User: What surface does this nanobody cover on its target, an HNH nuclease domain-containing protein from Bacteroidota?

Target: MIKGKNKSFWNEEWKLLVLKNADEKYKYKISNYGRIVSFTKDSENGQLLKLISSQGYKALQYKDKNRKVLSNYIHRLVAEYFLDPPLENQNIVMHIDYNRTNNYYQNLKWGTHRERFDHWKKFKSDWFDNKKQEKPSYSKLTESQVKLLKKKLLDPNRRTRLKIIARQFGVSEMQLHRIKTGENWGHIKV

Starting nanobody: EVQLVESGGGLVQPGRSLTLSCAASGFTVRGNYVGWYRQAPGKQRELVAAIGNGNIRYADSVKGRFTISRDNAKNSIYLQMNSLRPEDTALYYCALRDFSGRLTLGGGKTYWGQGTQVTVSS

A model of the two together, with the target as the first chain:
Amino acid sequence: MIKGKNKSFWNEEWKLLVLKNADEKYKYKISNYGRIVSFTKDSENGQLLKLISSQGYKALQYKDKNRKVLSNYIHRLVAEYFLDPPLENQNIVMHIDYNRTNNYYQNLKWGTHRERFDHWKKFKSDWFDNKKQEKPSYSKLTESQVKLLKKKLLDPNRRTRLKIIARQFGVSEMQLHRIKTGENWGHIKV
Amino acid sequence: EVQLVESGGGLVQPGRSLTLSCAASGFTVRGNYVGWYRQAPGKQRELVAAIGNGNIRYADSVKGRFTISRDNAKNSIYLQMNSLRPEDTALYYCALRDFSGRLTLGGGKTYWGQGTQVTVSS
Repeated sequence: MIKGKNKSFWNEEWKLLVLKNADEKYKYKISNYGRIVSFTKDSENGQLLKLISSQGYKALQYKDKNRKVLSNYIHRLVAEYFLDPPLENQNIVMHIDYNRTNNYYQNLKWGTHRERFDHWKKFKSDWFDNKKQEKPSYSKLTESQVKLLKKKLLDPNRRTRLKIIARQFGVSEMQLHRIKTGENWGHIKV
Repeated sequence: EVQLVESGGGLVQPGRSLTLSCAASGFTVRGNYVGWYRQAPGKQRELVAAIGNGNIRYADSVKGRFTISRDNAKNSIYLQMNSLRPEDTALYYCALRDFSGRLTLGGGKTYWGQGTQVTVSS
């Protein structure tokens, strides 16, 4: 359990991080969110480390006993500590949501070279499709999504807050207000 | 030089047990992925069990029957195989996968033993 100003998230788990080439004086823990805490200087409270960025991935820098700088990708460390061990040909750790900085363990999976290639192809395809669909801001939604939104917004018994609904549909609360008032998508009836 | 030496294989009757051992030298088993793989004649090599940094994986076909363990003081890895079946007949390999110390997106070096034969037959 991490104390003080570096308080853990409600479902954050911490494990002792062993970096076999690191100077033995370094005492680290890693979390299932990809956070690193060092107890090297502050053995009681620990210090949350600032991670570097390399090729868009988060990485931990440290030194061996000869002061040589070493680095490890965080997503690989999280996978090593929090995912089941990989199968023989699963040598790669992939970010399921394509966000290289989202190292929450459930966003990571071990995969093969082929799976990484297919995953990358789908990302490029989804990226191009999303760019083609992003015209004026109000055109992000499909007609079916607007119908569902209007049903939720006009329900007098609605208990879900607008902030939650906006997040569910990937829009702002202002866009929801415009849909509710008919300023946007007024031709869609529910 | 990294060496992995398997032992404990042999011929056994169905339903019996065996314990495989793997002694490692030139490399520390602590903090690394270590595991047992097997290859039956005419089949591809498959993972049987692996142990990493507090996490363990078993192939579905051996789950509940096999137990992997690691003894860091002896720098050794074990596979307890219970309720053996003819389908478990294979050449069993100890393997160590080194993922540490690199900024790489994939891979790492895998070290293999020469294997120990397990044959389960009446």

Advisor: It covers a target helix bearing Arg76 and Glu80, strands bearing Tyr57 and Tyr73, the loop from Leu83 to Gln90, and Lys20. Numbering is sequential along each chain, not an antibody scheme. All structures and binding effects here are inferred by computation, not observed.

User: Binder Arg57 in CDR2 hydrogen-bonds to the target's Pro85 backbone, and Leu103 in CDR3 rests on target Ser71 and Tyr73. True or false: R57K with L103I strengthens binding.

Advisor: False; predicted binding is far weaker. No reliable pose emerges, so the new contacts are unknown. Lysine may fail to reproduce arginine's bond, but either edit could be responsible.

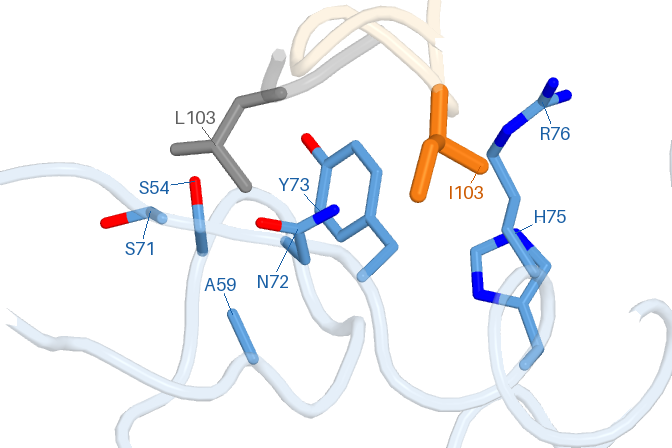
L103I overlaid on the earlier pose near target Ser71 and Tyr73, with the old side chain gray, the new one orange and target residues blue. Throughout, dashed lines are the polar contacts of just the one model drawn; the text follows the consensus of the predictions, so the two can differ.

User: Binder Asn55 bonds to the target's Leu83 backbone, and Arg97 in CDR3 to target Leu87, Gln90 and Asn91. How does N55T with R97K rank against the incumbent, the best design so far?

Advisor: Below it in predicted binding. The variant has no dependable placement. One possible cause is that lysine cannot bridge several acceptors as arginine's broad guanidinium group does.

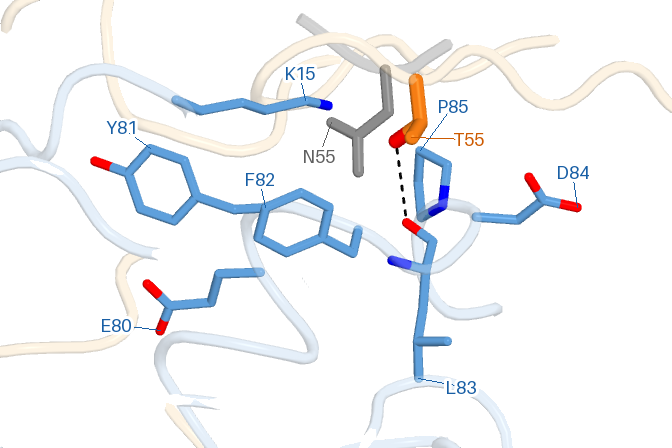
N55T beside target Leu83, Asp84 and Pro85.

User: Binder Asn55 also lies against target Pro85. In CDR3, Gly101 and Arg102 graze the target strand around Ser71, where binder Leu103 rests. Your verdict on N55R, G101S, R102M and L103S: tighter, looser or the same?

Advisor: Tighter, by prediction, and this becomes the incumbent. Binder Arg55 forms a salt bridge with target Asp84, Met102 meets target Ser71, and both serines make only glancing contact. Binder Thr104 replaces Leu105 against target Tyr57 and Tyr73. The charge pair plausibly helps, though its share cannot be separated from the CDR3 rearrangement.

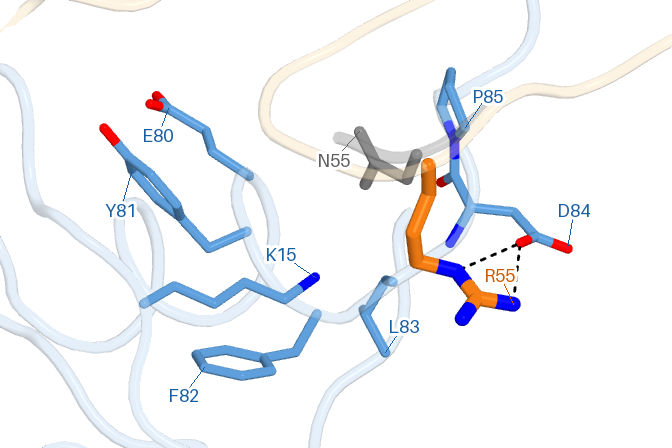
N55R beside target Phe82, Leu83 and Asp84.

User: Binder Gly52 in CDR2 skims target Pro85, Thr104 sits on those tyrosines, and Gly108 in CDR3 has no steady partner. What do G52L, T104I and G108V do to complex formation?

Advisor: It is predicted to be favored, and all three carry forward. Binder Leu52 covers target Glu80 and Pro85, while Val108 reaches target Asn91. Binder Ile104 nestles against target Gln55 and both tyrosines, its backbone bonding to target His75. Together, the larger nonpolar side chains probably bury more surface.

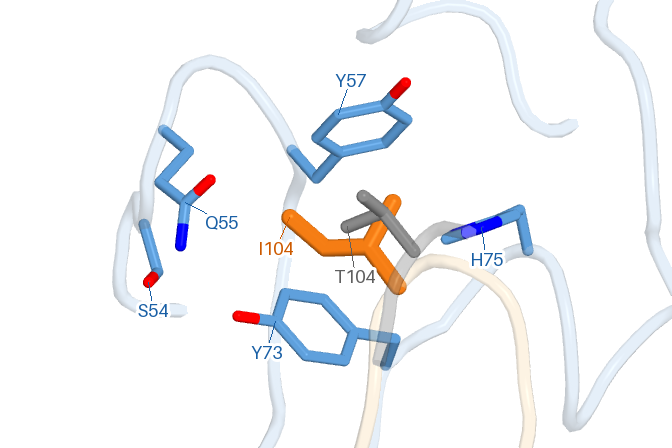
T104I among target Gln55, Tyr57, Tyr73 and His75.

User: Binder Met102 now touches target Leu70, and Ile104 occupies the tyrosine patch. Is the nanobody a worse binder after M102F and I104S?

Advisor: Yes, it is predicted to bind worse. Binder Phe102 contacts target Ser71, while Ser104 keeps only target Tyr57 and loses the backbone bond. Serine seems too small and polar for this aromatic patch, although the phenylalanine may contribute.

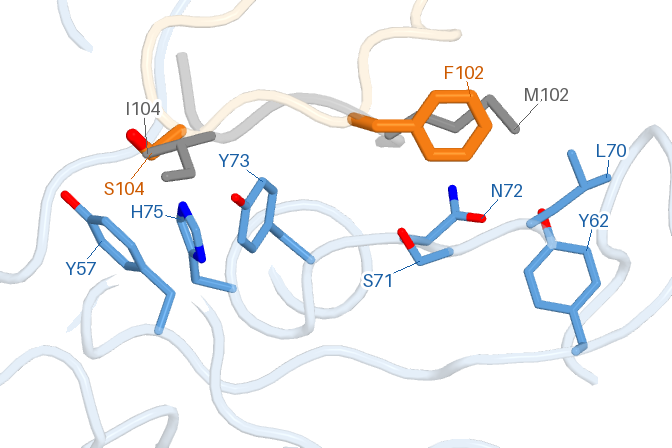
I104S and M102F near target Tyr57, Leu70, Ser71 and Tyr73.

User: In CDR2, Ile51 brushes target Pro85, while Asn53 bonds to the target's Glu80 backbone and leans on its Tyr81. Which binds more tightly, the variant with I51L and N53D or the incumbent?

Advisor: The incumbent, by a wide predicted margin. The variant's pose is unresolved. Aspartate cannot donate a hydrogen bond as asparagine does, and its charge may be unwelcome near target Glu80.

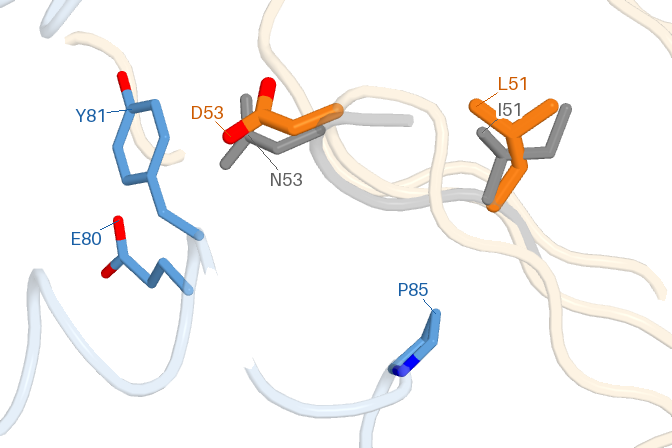
N53D and I51L overlaid on the earlier pose near target Glu80, Tyr81 and Pro85.

User: Binder Phe99 lies against target Glu80, Pro86 and Trp110, and Ser101 bonds to target Tyr73 and Glu80. Binder Ser103 makes little contact, while Leu105 meets target Arg76 and Arg116. True or false: F99Y, S101Y, S103P and L105I strengthen binding.

Advisor: False; computed binding is much weaker, with no trustworthy pose. Added bulk and a rigid proline could distort CDR3, but no single edit can be blamed.

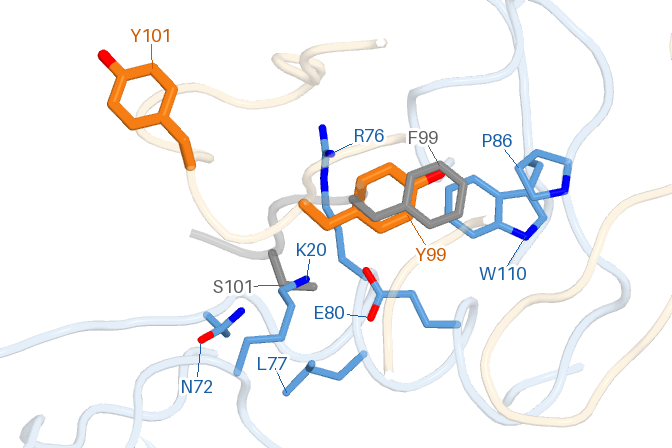
F99Y and S101Y near target Leu77, Glu80, Pro86 and Trp110.

User: Binder Asn53, Arg55, Ser100 and Met102 contact target Glu80, Asp84, Arg76 and Leu70, respectively. Where does the variant with N53R, R55W, S100Y and M102I rank?

Advisor: Far below the incumbent in predicted binding. Its contacts cannot be assigned reliably. Tryptophan cannot keep the salt bridge, and several bulky replacements may crowd the interface.

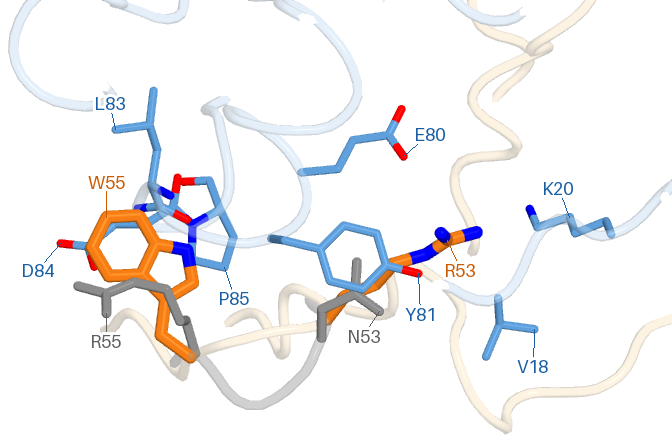
R55W and N53R overlaid on the earlier pose near target Glu80, Tyr81 and Asp84.

User: Binder Arg97 bonds to the target's Asn91 and its Leu87 and Glu88 backbones, while binder Ile104 covers the tyrosines. Tighter, looser or the same with R97K and I104T?

Advisor: Much looser, as modelled. Binder Lys97 has no lasting contact, Thr104 keeps only target Tyr73, and framework Arg45 loses its salt bridge to target Glu88. Threonine featured in an earlier incumbent, whereas both variants with R97K fare badly, so suspicion falls more on the lysine.

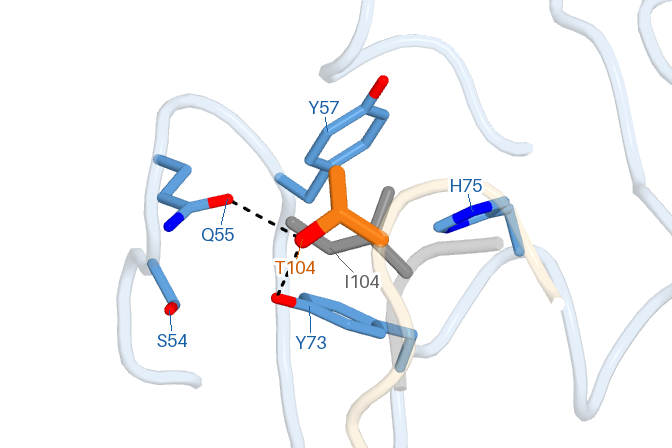
I104T beside target Gln55, Tyr57 and Tyr73.

User: Tyr33 in CDR1 rests on target Pro85 and Pro86, bonding to the latter's backbone. Asp98 in CDR3 pairs with target Lys20. How do Y33Q and D98E affect complex formation?

Advisor: It is predicted to be favored, making this the incumbent. Binder Gln33 keeps the hydrogen bond and Glu98 the salt bridge, while the ring's packing and some contacts elsewhere disappear. The contacts do not explain the gain.

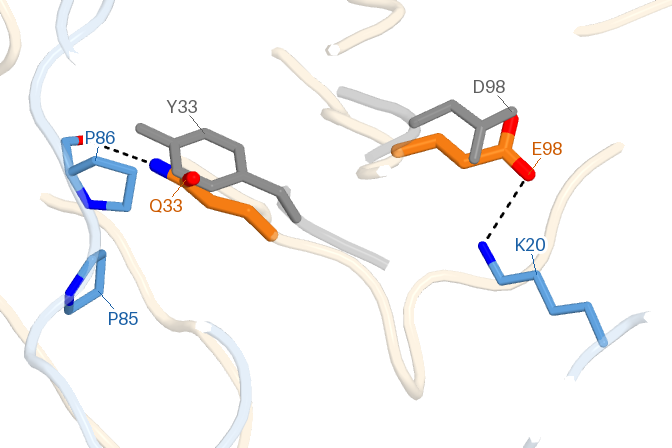
Y33Q and D98E with target Lys20, Pro85 and Pro86.

User: Binder Phe99 still sits against target Pro86 and Trp110, and Ser101 now bonds to target Asn72 and Tyr73. Is binding worse after F99Y and S101G?

Advisor: Yes, it is expected to be worse. Binder Tyr99 keeps the ring's contacts, but Gly101 retains only the backbone bond to target Tyr73, and the salt bridge to target Lys20 goes. Glycine may loosen CDR3, or tyrosine's hydroxyl may fit poorly.

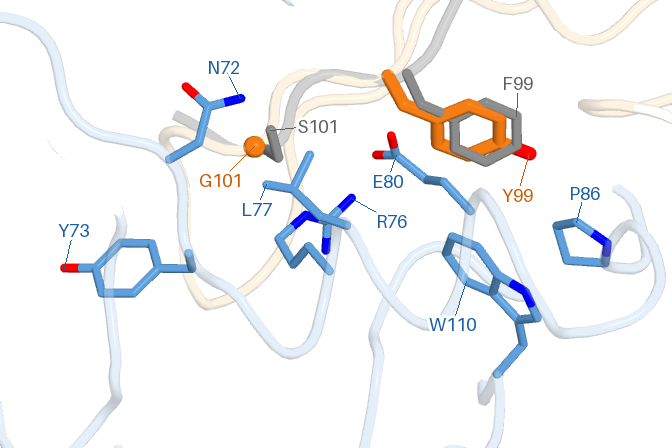
F99Y and S101G near target Asn72, Tyr73, Pro86 and Trp110.

User: Binder Ile56 grazes target Asp84 and Pro85. Target Arg76 bonds to the binder's Ser100 backbone and brushes its Gly106. Which binds more tightly, the incumbent or the variant with I56N, S100A and G106V?

Advisor: The incumbent, by a large computed margin. All three new residues make only faint contact, and that backbone bond disappears, as does binder Ser101's bond to target Asn72. Alanine has the same backbone groups as serine, so a shift in loop shape seems likely.

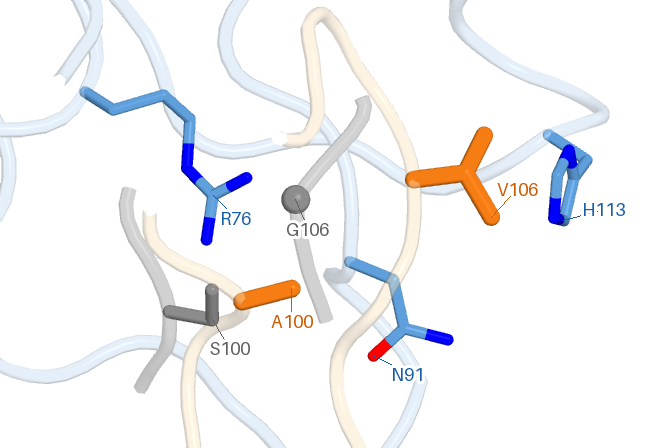
G106V and S100A near target Arg76, Asn91 and His113.

User: Binder Asn53 and Arg57 bond to the target backbone at Glu80 and Pro85, and the backbones of binder Ser100 and Leu105 hold target Arg76. True or false: N53D, R57E, S100T and L105I strengthen binding.

Advisor: False; predicted binding falls sharply. The nanobody adopts a different pose, with Asp53 at target Gly4 and Lys5, and Ile105 at target Trp14, Lys29 and Phe39. The original acidic surface may repel a more negative CDR2.

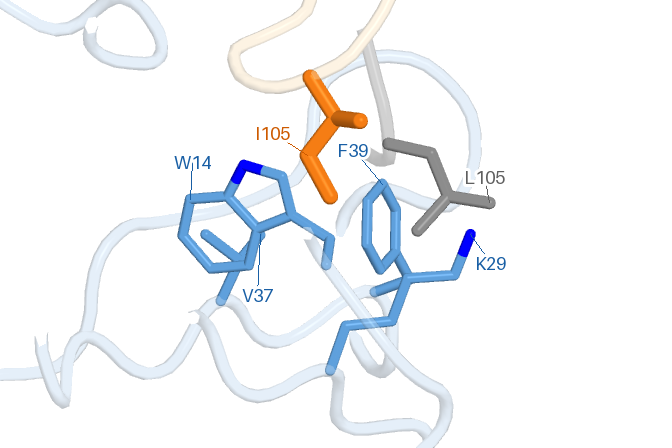
L105I near target Trp14, Lys29 and Phe39, with the earlier binder laid onto the variant's pose.

User: Binder Gly106 skims target Arg76, and Val108 rests on target Asn91. How does G106R with V108L rank?

Advisor: Below the incumbent, by prediction. Neither new side chain settles against the target, and the links to target Lys20 and His75 are lost. This stretch of CDR3 may have little room for longer side chains.

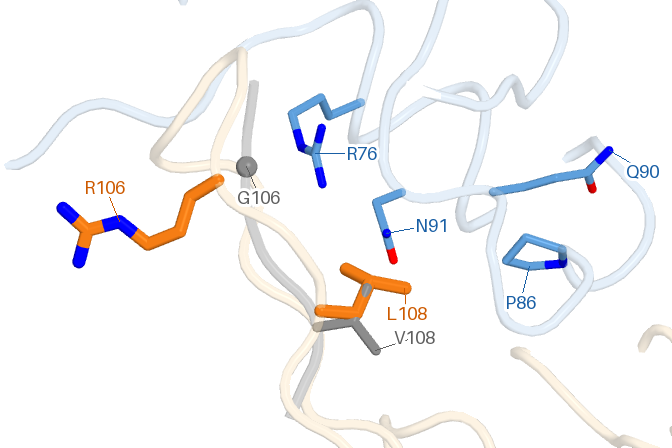
V108L and G106R near target Arg76, Pro86, Gln90 and Asn91.

User: Ala50 in CDR2 sits against target Pro85, and binder Ser101 meets target Asn72, Tyr73 and Leu77. Tighter, looser or the same with A50F and S101Y?

Advisor: Far looser in the prediction, with no credible pose. Both edits put rings where small residues fit closely, so crowding is plausible. Both variants with S101Y fare badly, though neither isolates it.

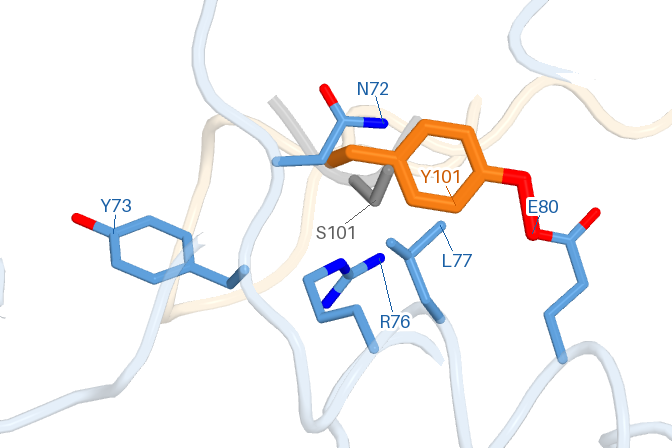
S101Y beside target Asn72, Tyr73 and Leu77.

User: Which design is best overall?

Advisor: The one carrying Y33Q, G52L, N55R, D98E, G101S, R102M, L103S, T104I and G108V. Its predicted binding is far better than the starting nanobody's, and its interface is modelled with confidence.

Final sequence: EVQLVESGGGLVQPGRSLTLSCAASGFTVRGNQVGWYRQAPGKQRELVAAILNGRIRYADSVKGRFTISRDNAKNSIYLQMNSLRPEDTALYYCALREFSSMSILGGVKTYWGQGTQVTVSS

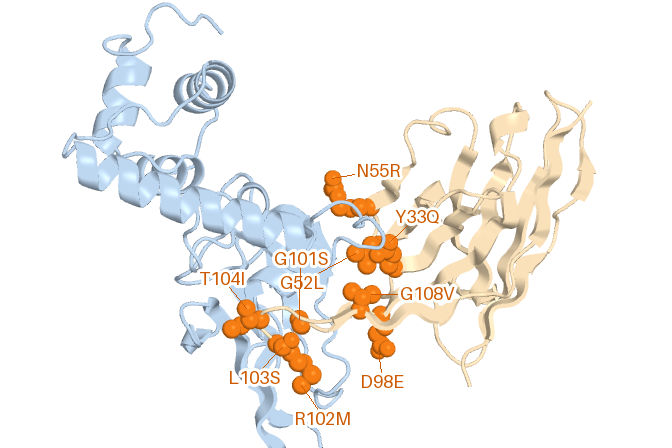
The final complex, with the target pale blue, the binder pale orange and side chains that differ from the start as orange spheres.

User: What does this target want from a binder?

Advisor: The edits come in groups, so individual preferences are inferences. Along the target's acidic loop, the predictions favor arginine at binder positions 45, 55, 57 and 97 for salt bridges and bonds to the backbone. Binder Gln33 and Asn53 supply neutral hydrogen-bond donors, and Glu98 pairs with target Lys20.

They also favor nonpolar side chains of matching size: binder Ala50 and Leu52 on target Pro85, Phe99 on target Pro86 and Trp110, Met102 on target Leu70, Ile104 on the target tyrosines, and Val108 on target Asn91. Serines at binder positions 100 and 101 suit the close approach to the helix and strand.

In the binder, the predictions argue against acidic residues at 53 and 57, lysine at 97, a small polar residue at 104, and added bulk at 50, 101 or 106.